The target is a GatB/YqeY domain-containing protein from Syntrophobacteraceae.

Target sequence: MELLEKIEQALKDAIKGQDEDKRNTMRMLLTAIKNKEKELLRQPTESEIHQLIARAIKQRKDSIEQFLRGGRNDLAEKEKKEIEILQSFLPKPLEAEALTALVAEAIRETGAASLKDVGKVMKVLMPRVAGRADGKTVQEMVRARLGAS

Starting minibinder: DQEFVERLLSKLLRAADGKLYREYDAALFEDDEALRRFLRKYARDVRRAFREFLRETLPAFRRRYNRLFRAYFRERGVYDEVMR

Co-folded model of the target and the binder:
Amino acid sequence: MELLEKIEQALKDAIKGQDEDKRNTMRMLLTAIKNKEKELLRQPTESEIHQLIARAIKQRKDSIEQFLRGGRNDLAEKEKKEIEILQSFLPKPLEAEALTALVAEAIRETGAASLKDVGKVMKVLMPRVAGRADGKTVQEMVRARLGAS
Amino acid sequence: DQEFVERLLSKLLRAADGKLYREYDAALFEDDEALRRFLRKYARDVRRAFREFLRETLPAFRRRYNRLFRAYFRERGVYDEVMR
């Protein structure tokens, strides 16, 4: 599996290069992957690994907010660097125009007309945006379009 | 909250003692029992790092962080070792 091998190699490189921030971040990610493997009773797919990375990023964004409110900018900066490391394993985020087009296309394909149809749209749309857009942001975009009609 | 405390403790221990941090990091990746053994073995060092963090944190947030750490130590079954 290329992504898992890439993450494992990044850990090895961080150990050799004595980059403790990267080493810690990669080991924590690999632990999350290992725990997911135990839960699934199989190796996670690349998409499932992307979801684990996205969760790790969200947790660190939440921590940044807490550290800033606590007056600990130094700790918030460390979290930001860990986010940069994690983001390097995700595909490039979708541009706003591309995301907008995918949302509009999914609405057309499902025949969605109202807020009752948000779930139907999300089922079609989420595999297409996997790892490249925030799920809540996508959902809000869908709701806004369906509520405007 | 348990993951938040674990990441925060990691950063605090790393700042305090690199060898201590590496043992903590290894215990985290092994299992819950290894983590519990680490916290018991190094209870005084963990307490010292936590108290230093509280002292350096804005007073308005000390109560919240203290509550989070106490809950973490209780969940791990090491409250008496660390907080006493």

All structures and binding effects here are computed predictions that only experiments could confirm.

## Mutant 1

What happens when the binder takes the swaps Phe4 to Tyr and Tyr65 to Phe?

Result: The calculation disfavors the mutant, so the starting sequence remains the working design. Phe4, in helix 1, rests against target Ser63, Gln66 and Phe67, which tyrosine only grazes. In helix 4, removing the Tyr65 hydroxyl removes a hydrogen bond to the target's Gln66 backbone. Either loss could matter.

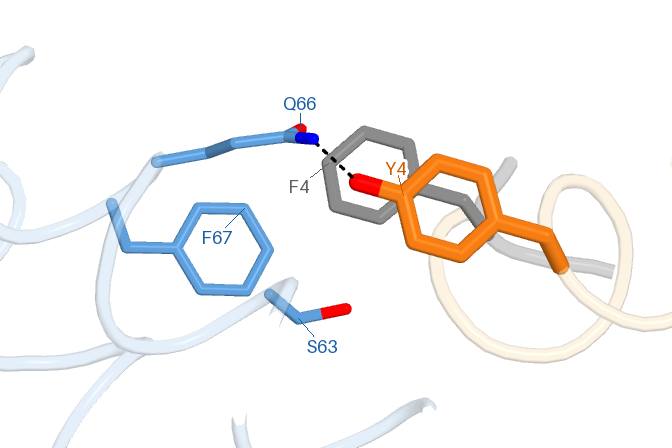
Phe4 to Tyr, with the old side chain gray, the new one orange, and target Ser63, Gln66 and Phe67 blue. Dashes in these pictures mark polar contacts in a single prediction; the text follows the consensus of the predictions, so the two can differ.

## Mutant 2

How does the binder fare with Arg7 to Lys, Ser10 to Asp and Asp25 to Ser?

Result: It is strongly disfavored, with no reliable binding arrangement. Arg7, in helix 1, ordinarily hydrogen-bonds to target Gln59 and Ser63 and forms a salt bridge with Glu79. Lysine keeps the charge but may not sustain that network. The other swaps could also contribute.

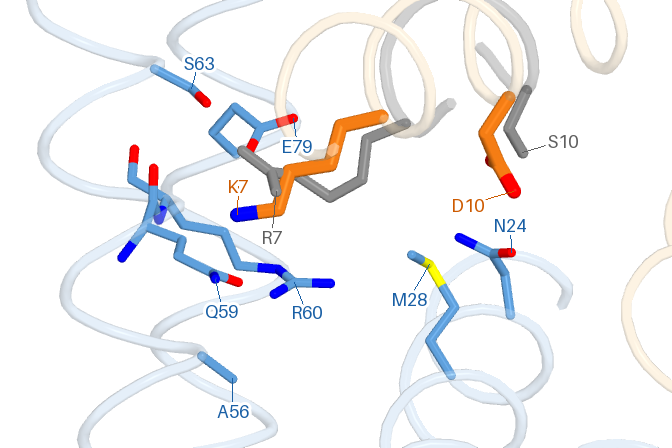
Arg7 to Lys and Ser10 to Asp, overlaid on the earlier pose, near target Asn24, Gln59, Ser63 and Glu79.

## Mutant 3

What follows from Glu3 to Lys with Phe4 to Gln in the binder?

Result: The calculation strongly disfavors the pair and cannot place the binder confidently. Glu3, in helix 1, originally pairs with target Arg55, which lysine might repel. Glutamine also lacks the ring that meets target Phe67.

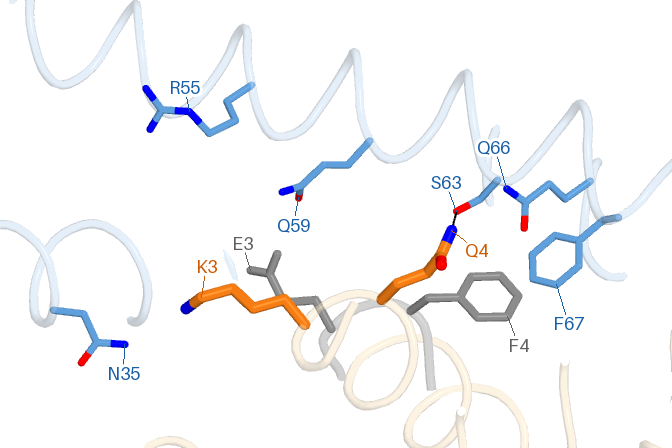
Glu3 to Lys and Phe4 to Gln beside target Arg55, Gln59, Ser63 and Phe67.

## Mutant 4

What is the effect of the binder swaps Phe53 to Thr and Phe61 to Leu?

Result: They are heavily disfavored, and the docking becomes uncertain. In the working design, Phe53 in helix 3 lies against target Arg72 and Leu75, and Phe61 in helix 4 against target Arg69 and Gly70. Smaller side chains may leave one of these patches poorly covered.

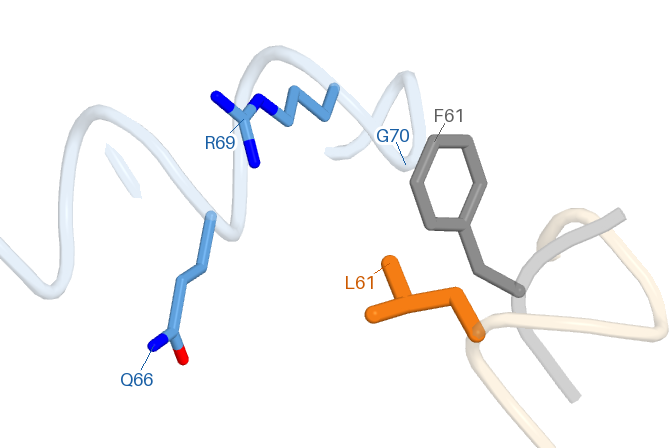
Phe61 to Leu near target Gln66, Arg69 and Gly70.

## Mutant 5

How does binder helix 1 respond to Leu8 to Val, Lys11 to Gly and Arg14 to Lys?

Result: This mutant is disfavored and has no dependable pose. Glycine cannot make Lys11's salt bridges to target Glu79 and Glu82, and it tends to loosen helices. The other swaps shorten side chains that reach target Phe67 and Glu20, so the cause may be shared.

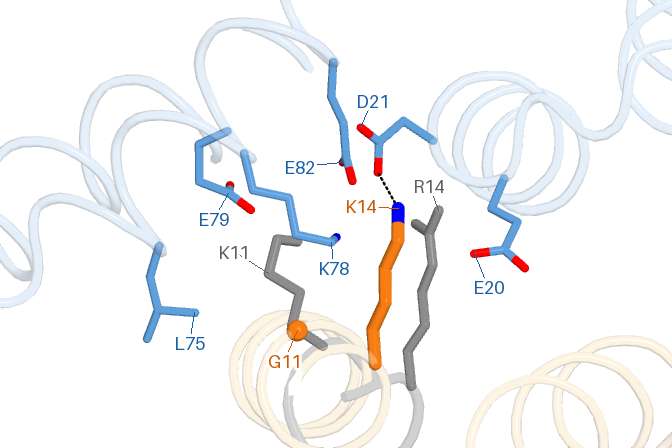
Lys11 to Gly and Arg14 to Lys with target Glu20, Asp21, Glu79 and Glu82.

## Mutant 6

What do Phe29 to Pro and Phe61 to Ala do to the binder?

Result: The calculation is essentially indifferent, and neither swap is kept. Position 29, in helix 2, gives up faint contacts with target Arg27, Thr31 and Lys34. Ala61 only brushes target Arg69 and Gly70, while binder Thr57 settles onto that glycine. The Phe61 ring appears dispensable.

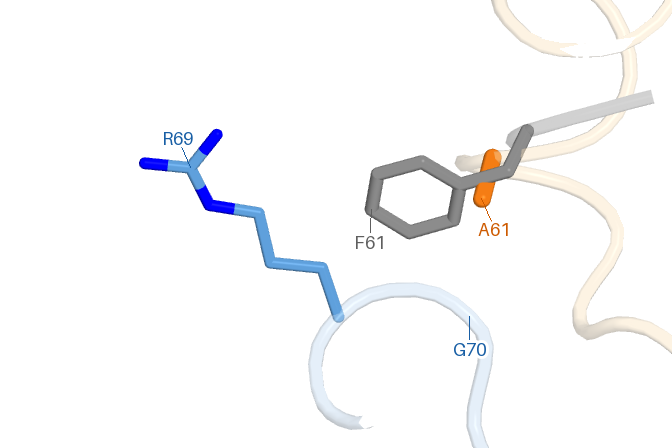
Phe61 to Ala beside target Arg69 and Gly70.

## Mutant 7

Where do Arg14 to Phe and Tyr65 to His leave the binder?

Result: It is neither favored nor disfavored, so the working design stands. Phe14 still contacts target Glu20 but lacks arginine's salt bridges to Glu20 and Asp21. His65 loses the hydrogen bond to target Gln66. None of these polar links seems essential.

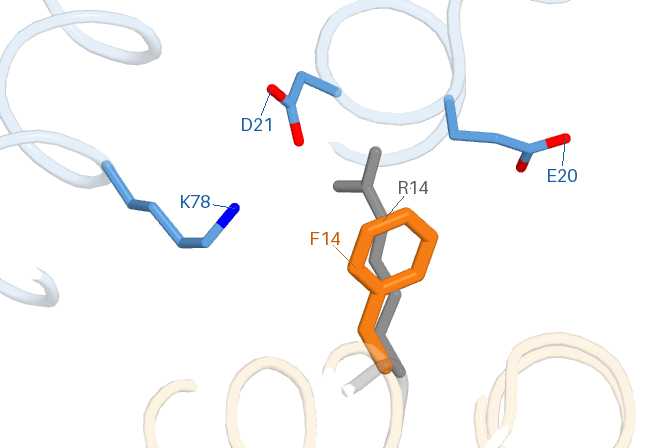
Arg14 to Phe near target Glu20, Asp21 and Lys78.

## Mutant 8

What if the binder carries Arg7 to Ile and Leu8 to Ile?

Result: The mutant is strongly disfavored, and no trustworthy complex emerges. Isoleucine cannot reproduce Arg7's hydrogen bonds or salt bridge. At position 8, branching nearer the backbone may fit target Phe67 less well than leucine does.

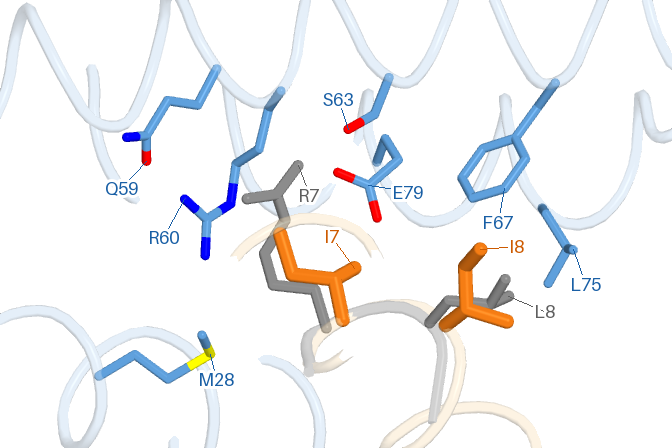
Arg7 to Ile and Leu8 to Ile, overlaid on the earlier pose, with target Gln59, Ser63, Phe67 and Glu79.

## Mutant 9

How do the binder swaps Arg7 to Trp and Tyr21 to Ser compare with the working design?

Result: They are disfavored by a wide margin, leaving the binder's placement unresolved. Tryptophan offers no charge for target Glu79, and serine in helix 2 probably falls short of Tyr21's partner, target Asn24. Three different replacements now suggest that Arg7 matters, although none is tested alone.

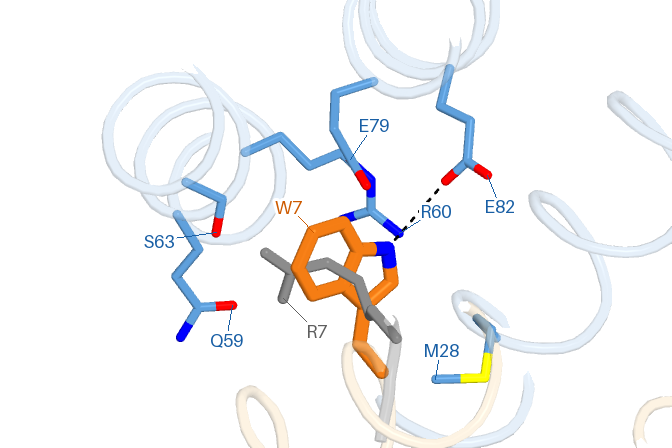
Arg7 to Trp among target Met28, Gln59, Arg60, Ser63 and Glu79.

## Mutant 10

What comes of Ser10 to Thr plus Phe53 to Asp in the binder?

Result: The calculation disfavors them. Asp53 gains a salt bridge to target Arg72 but gives up the ring's packing against Arg72 and Leu75, perhaps a poor exchange. Thr10 loses a faint contact with target Asn24, and binder Arg7 loses its hydrogen bond to target Ser63.

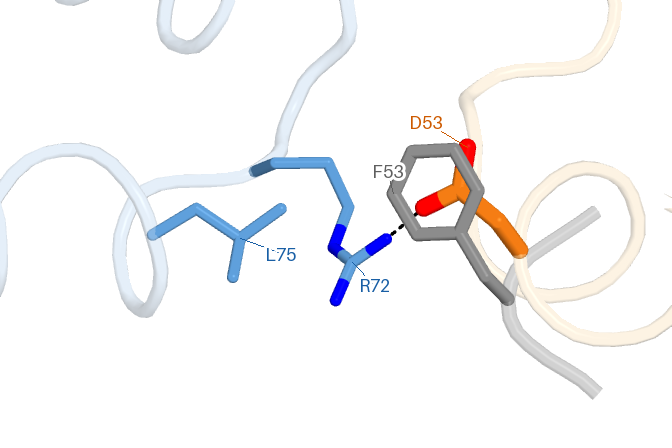
Phe53 to Asp beside target Arg72 and Leu75.

## Mutant 11

How does the binder fare with Asp25 to Met and Phe61 to Ala?

Result: The pair is favored and becomes the working design. In helix 2, Asp25's salt bridges to target Arg23 and Arg27 give way to methionine packing against target Arg27 and Met28. Binder Leu28 and Phe29 gain contacts with target Met28 and Lys34, respectively, while Ala61 again makes little contact. This patch may prefer nonpolar packing, though Met25 is never tested alone.

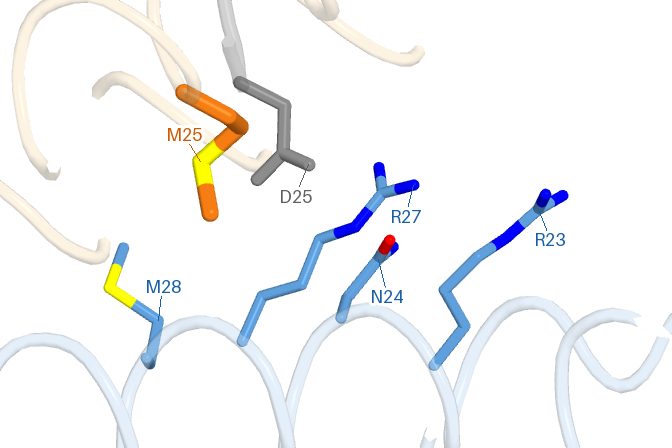
Asp25 to Met with target Arg23, Asn24, Arg27 and Met28.

## Mutant 12

What happens when this binder takes Phe4 to Glu and Ser10 to Asp?

Result: The swaps are disfavored and dropped. Glu4 loses the contact with target Phe67. Asp10 gains a hydrogen bond to target Asn24 but sits near target Glu82, where like charges may repel. Several of the new helix 2 contacts also disappear.

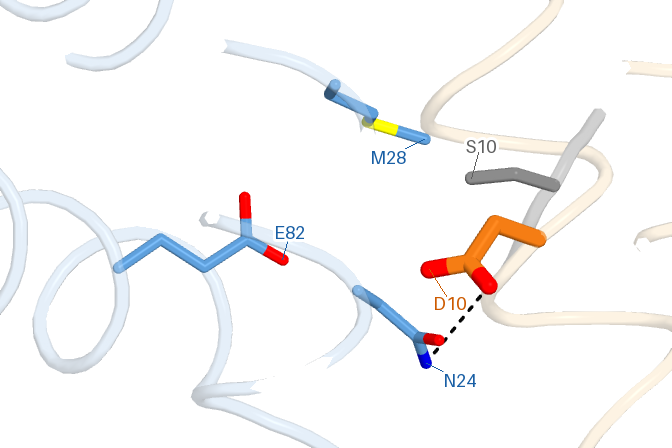
Ser10 to Asp near target Asn24, Met28 and Glu82.

## Mutant 13

What is the effect of Arg14 to Gln with Tyr21 to His in the binder?

Result: The calculation favors this mutant, and both swaps carry forward. Arg14 by now only leans on target Glu20, whereas Gln14 hydrogen-bonds to both Glu20 and Asn24. His21 gives up tyrosine's bond to target Asn24. Glutamine's amide, both donor and acceptor, may suit this polar spot, but the gain belongs to the pair.

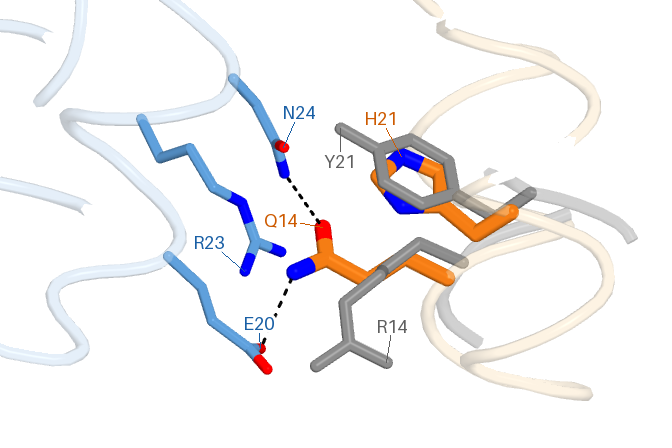
Arg14 to Gln and Tyr21 to His beside target Glu20, Arg23 and Asn24.

## Mutant 14

Where do Glu6 to Arg and Leu58 to Ile leave the binder?

Result: It is strongly disfavored. Position 6, in helix 1, loses a marginal contact with target Met28. In the binder's loop, Ile58 keeps the backbone hydrogen bond to target Gly70 but no longer rests on Gly71. These small changes do not explain so large a drop.

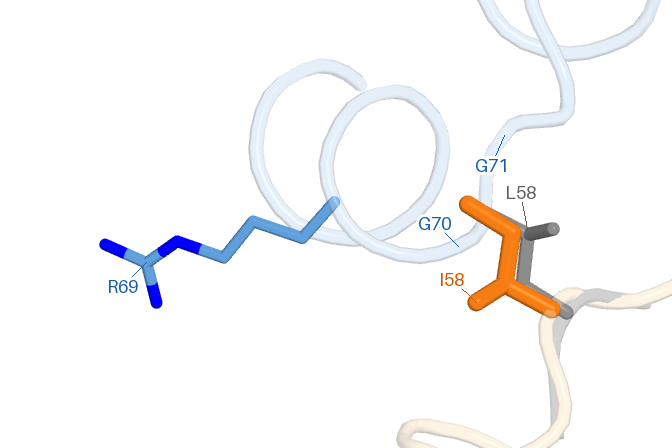
Leu58 to Ile near target Arg69, Gly70 and Gly71.

## Mutant 15

What follows from the binder swaps Phe4 to Met, Glu56 to Lys and Leu58 to Lys?

Result: Together they are favored and enter the working design. Met4 loses the packing against target Phe67, and Lys56, in helix 3, loses the salt bridge to target Arg72. Lys58 preserves leucine's contacts with target Gly70 and Gly71. Binder Glu3 and Arg64 gain packing against target Gln59 and Gln66, respectively, but the contacts do not clearly account for the improvement.

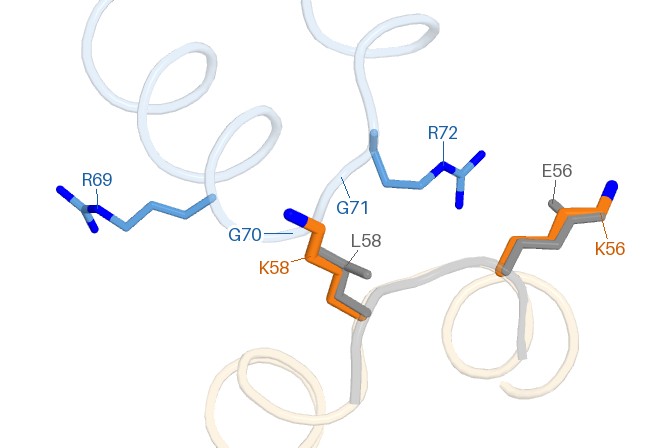
Leu58 to Lys and Glu56 to Lys with target Arg69, Gly70, Gly71 and Arg72.

## Mutant 16

What if the binder carries Phe29 to Leu and Phe53 to Gln?

Result: The calculation heavily disfavors the mutant, which docks differently. Position 29 leaves target Leu30, Thr31 and Lys34 for Gly70 and Arg72. Position 53 leaves target Arg72 and Leu75 and just reaches Thr31. One or both rings may help orient the binder, though proline at 29 is tolerated in mutant 6.

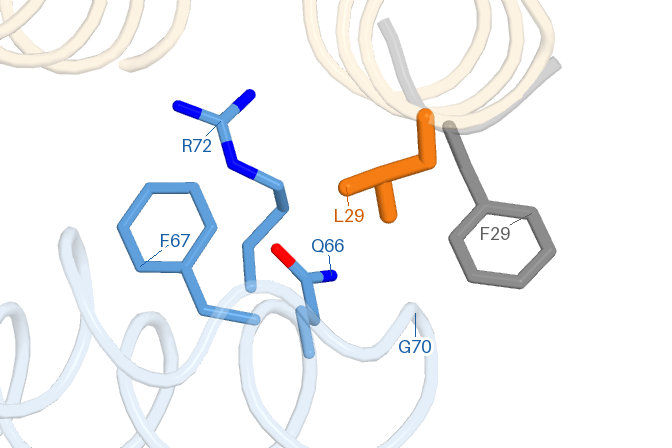
Phe29 to Leu, with the old binder overlaid on the new pose, near target Gln66, Phe67, Gly70 and Arg72.

## Mutant 17

How does the binder respond to Lys11 to Asp and Arg36 to Ala?

Result: This combination is disfavored. Asp11 puts a negative charge beside target Glu79 and Glu82, where lysine makes salt bridges, so repulsion is a plausible cause. Position 36, in helix 3, has no lasting target contact before or after, though an indirect effect remains possible.

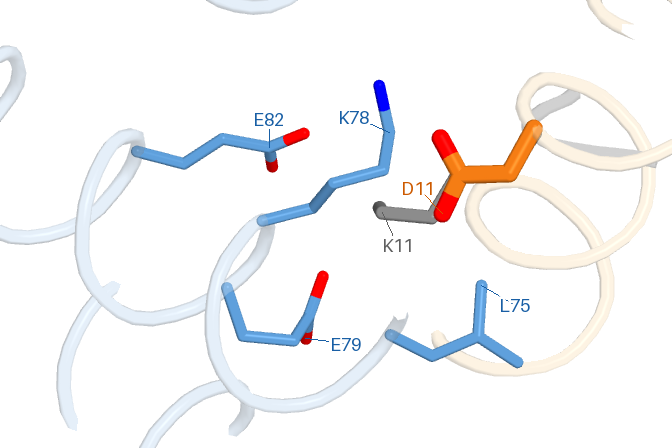
Lys11 to Asp among target Leu75, Lys78, Glu79 and Glu82.

## Mutant 18

What comes of Leu8 to Phe and Lys56 to Met in the binder?

Result: They are strongly disfavored, and the pose shifts. Phe8 reaches target Ser63 as well as Phe67, and Met56 gains packing against target Phe67, Gly70 and Arg72. Meanwhile, binder Lys11 leaves target Leu75, and Gln14 exchanges target Glu20 for Asp21. The added packing may come at the expense of the overall fit.

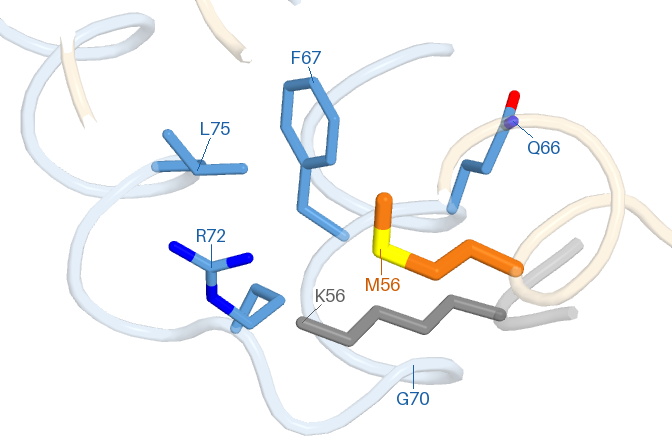
Lys56 to Met, with the old binder overlaid on the new pose, near target Phe67, Gly70 and Arg72.

## What the target wants

The best design is mutant 15, which the calculation strongly favors over the start. It carries Phe4 to Met, Arg14 to Gln, Tyr21 to His, Asp25 to Met, Glu56 to Lys, Leu58 to Lys and Phe61 to Ala.

Final sequence: DQEMVERLLSKLLQAADGKLHREYMAALFEDDEALRRFLRKYARDVRRAFREFLRKTKPAARRRYNRLFRAYFRERGVYDEVMR

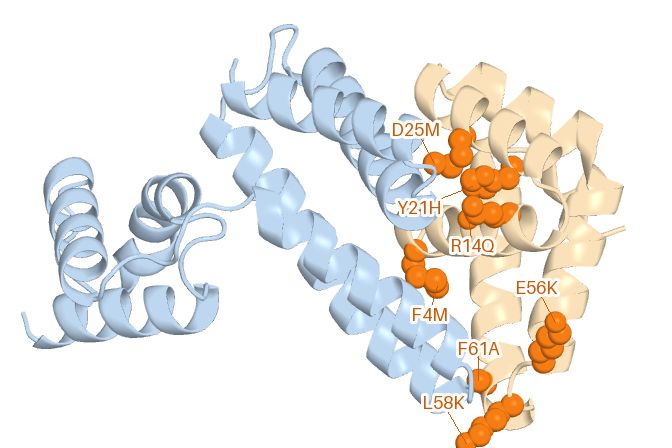
The final complex, with the target pale blue, the binder pale orange and the side chains that differ from the start as orange spheres.

Because swaps always come in groups, preferences at single positions are inferences. On binder helix 1, the predictions favor Arg7 for its polar network with target Gln59, Ser63 and Glu79, Leu8 against target Phe67, and a positive Lys11 facing target Glu79 and Glu82. They also favor designs with a hydrogen-bonding Gln14 near target Glu20 and Asn24, and with nonpolar Met25 and Phe29 along the target surface from Arg27 to Lys34.

Around the target's Gly70 to Leu75 stretch, the predictions favor an aromatic Phe53 and a backbone hydrogen bond from position 58, where leucine or lysine serves. Binder positions 4 and 61 need not be aromatic. They argue against replacing Arg7 or Phe53, reshaping Leu8, putting acidic side chains near target Glu79 and Glu82, and adding contacts that displace the binder.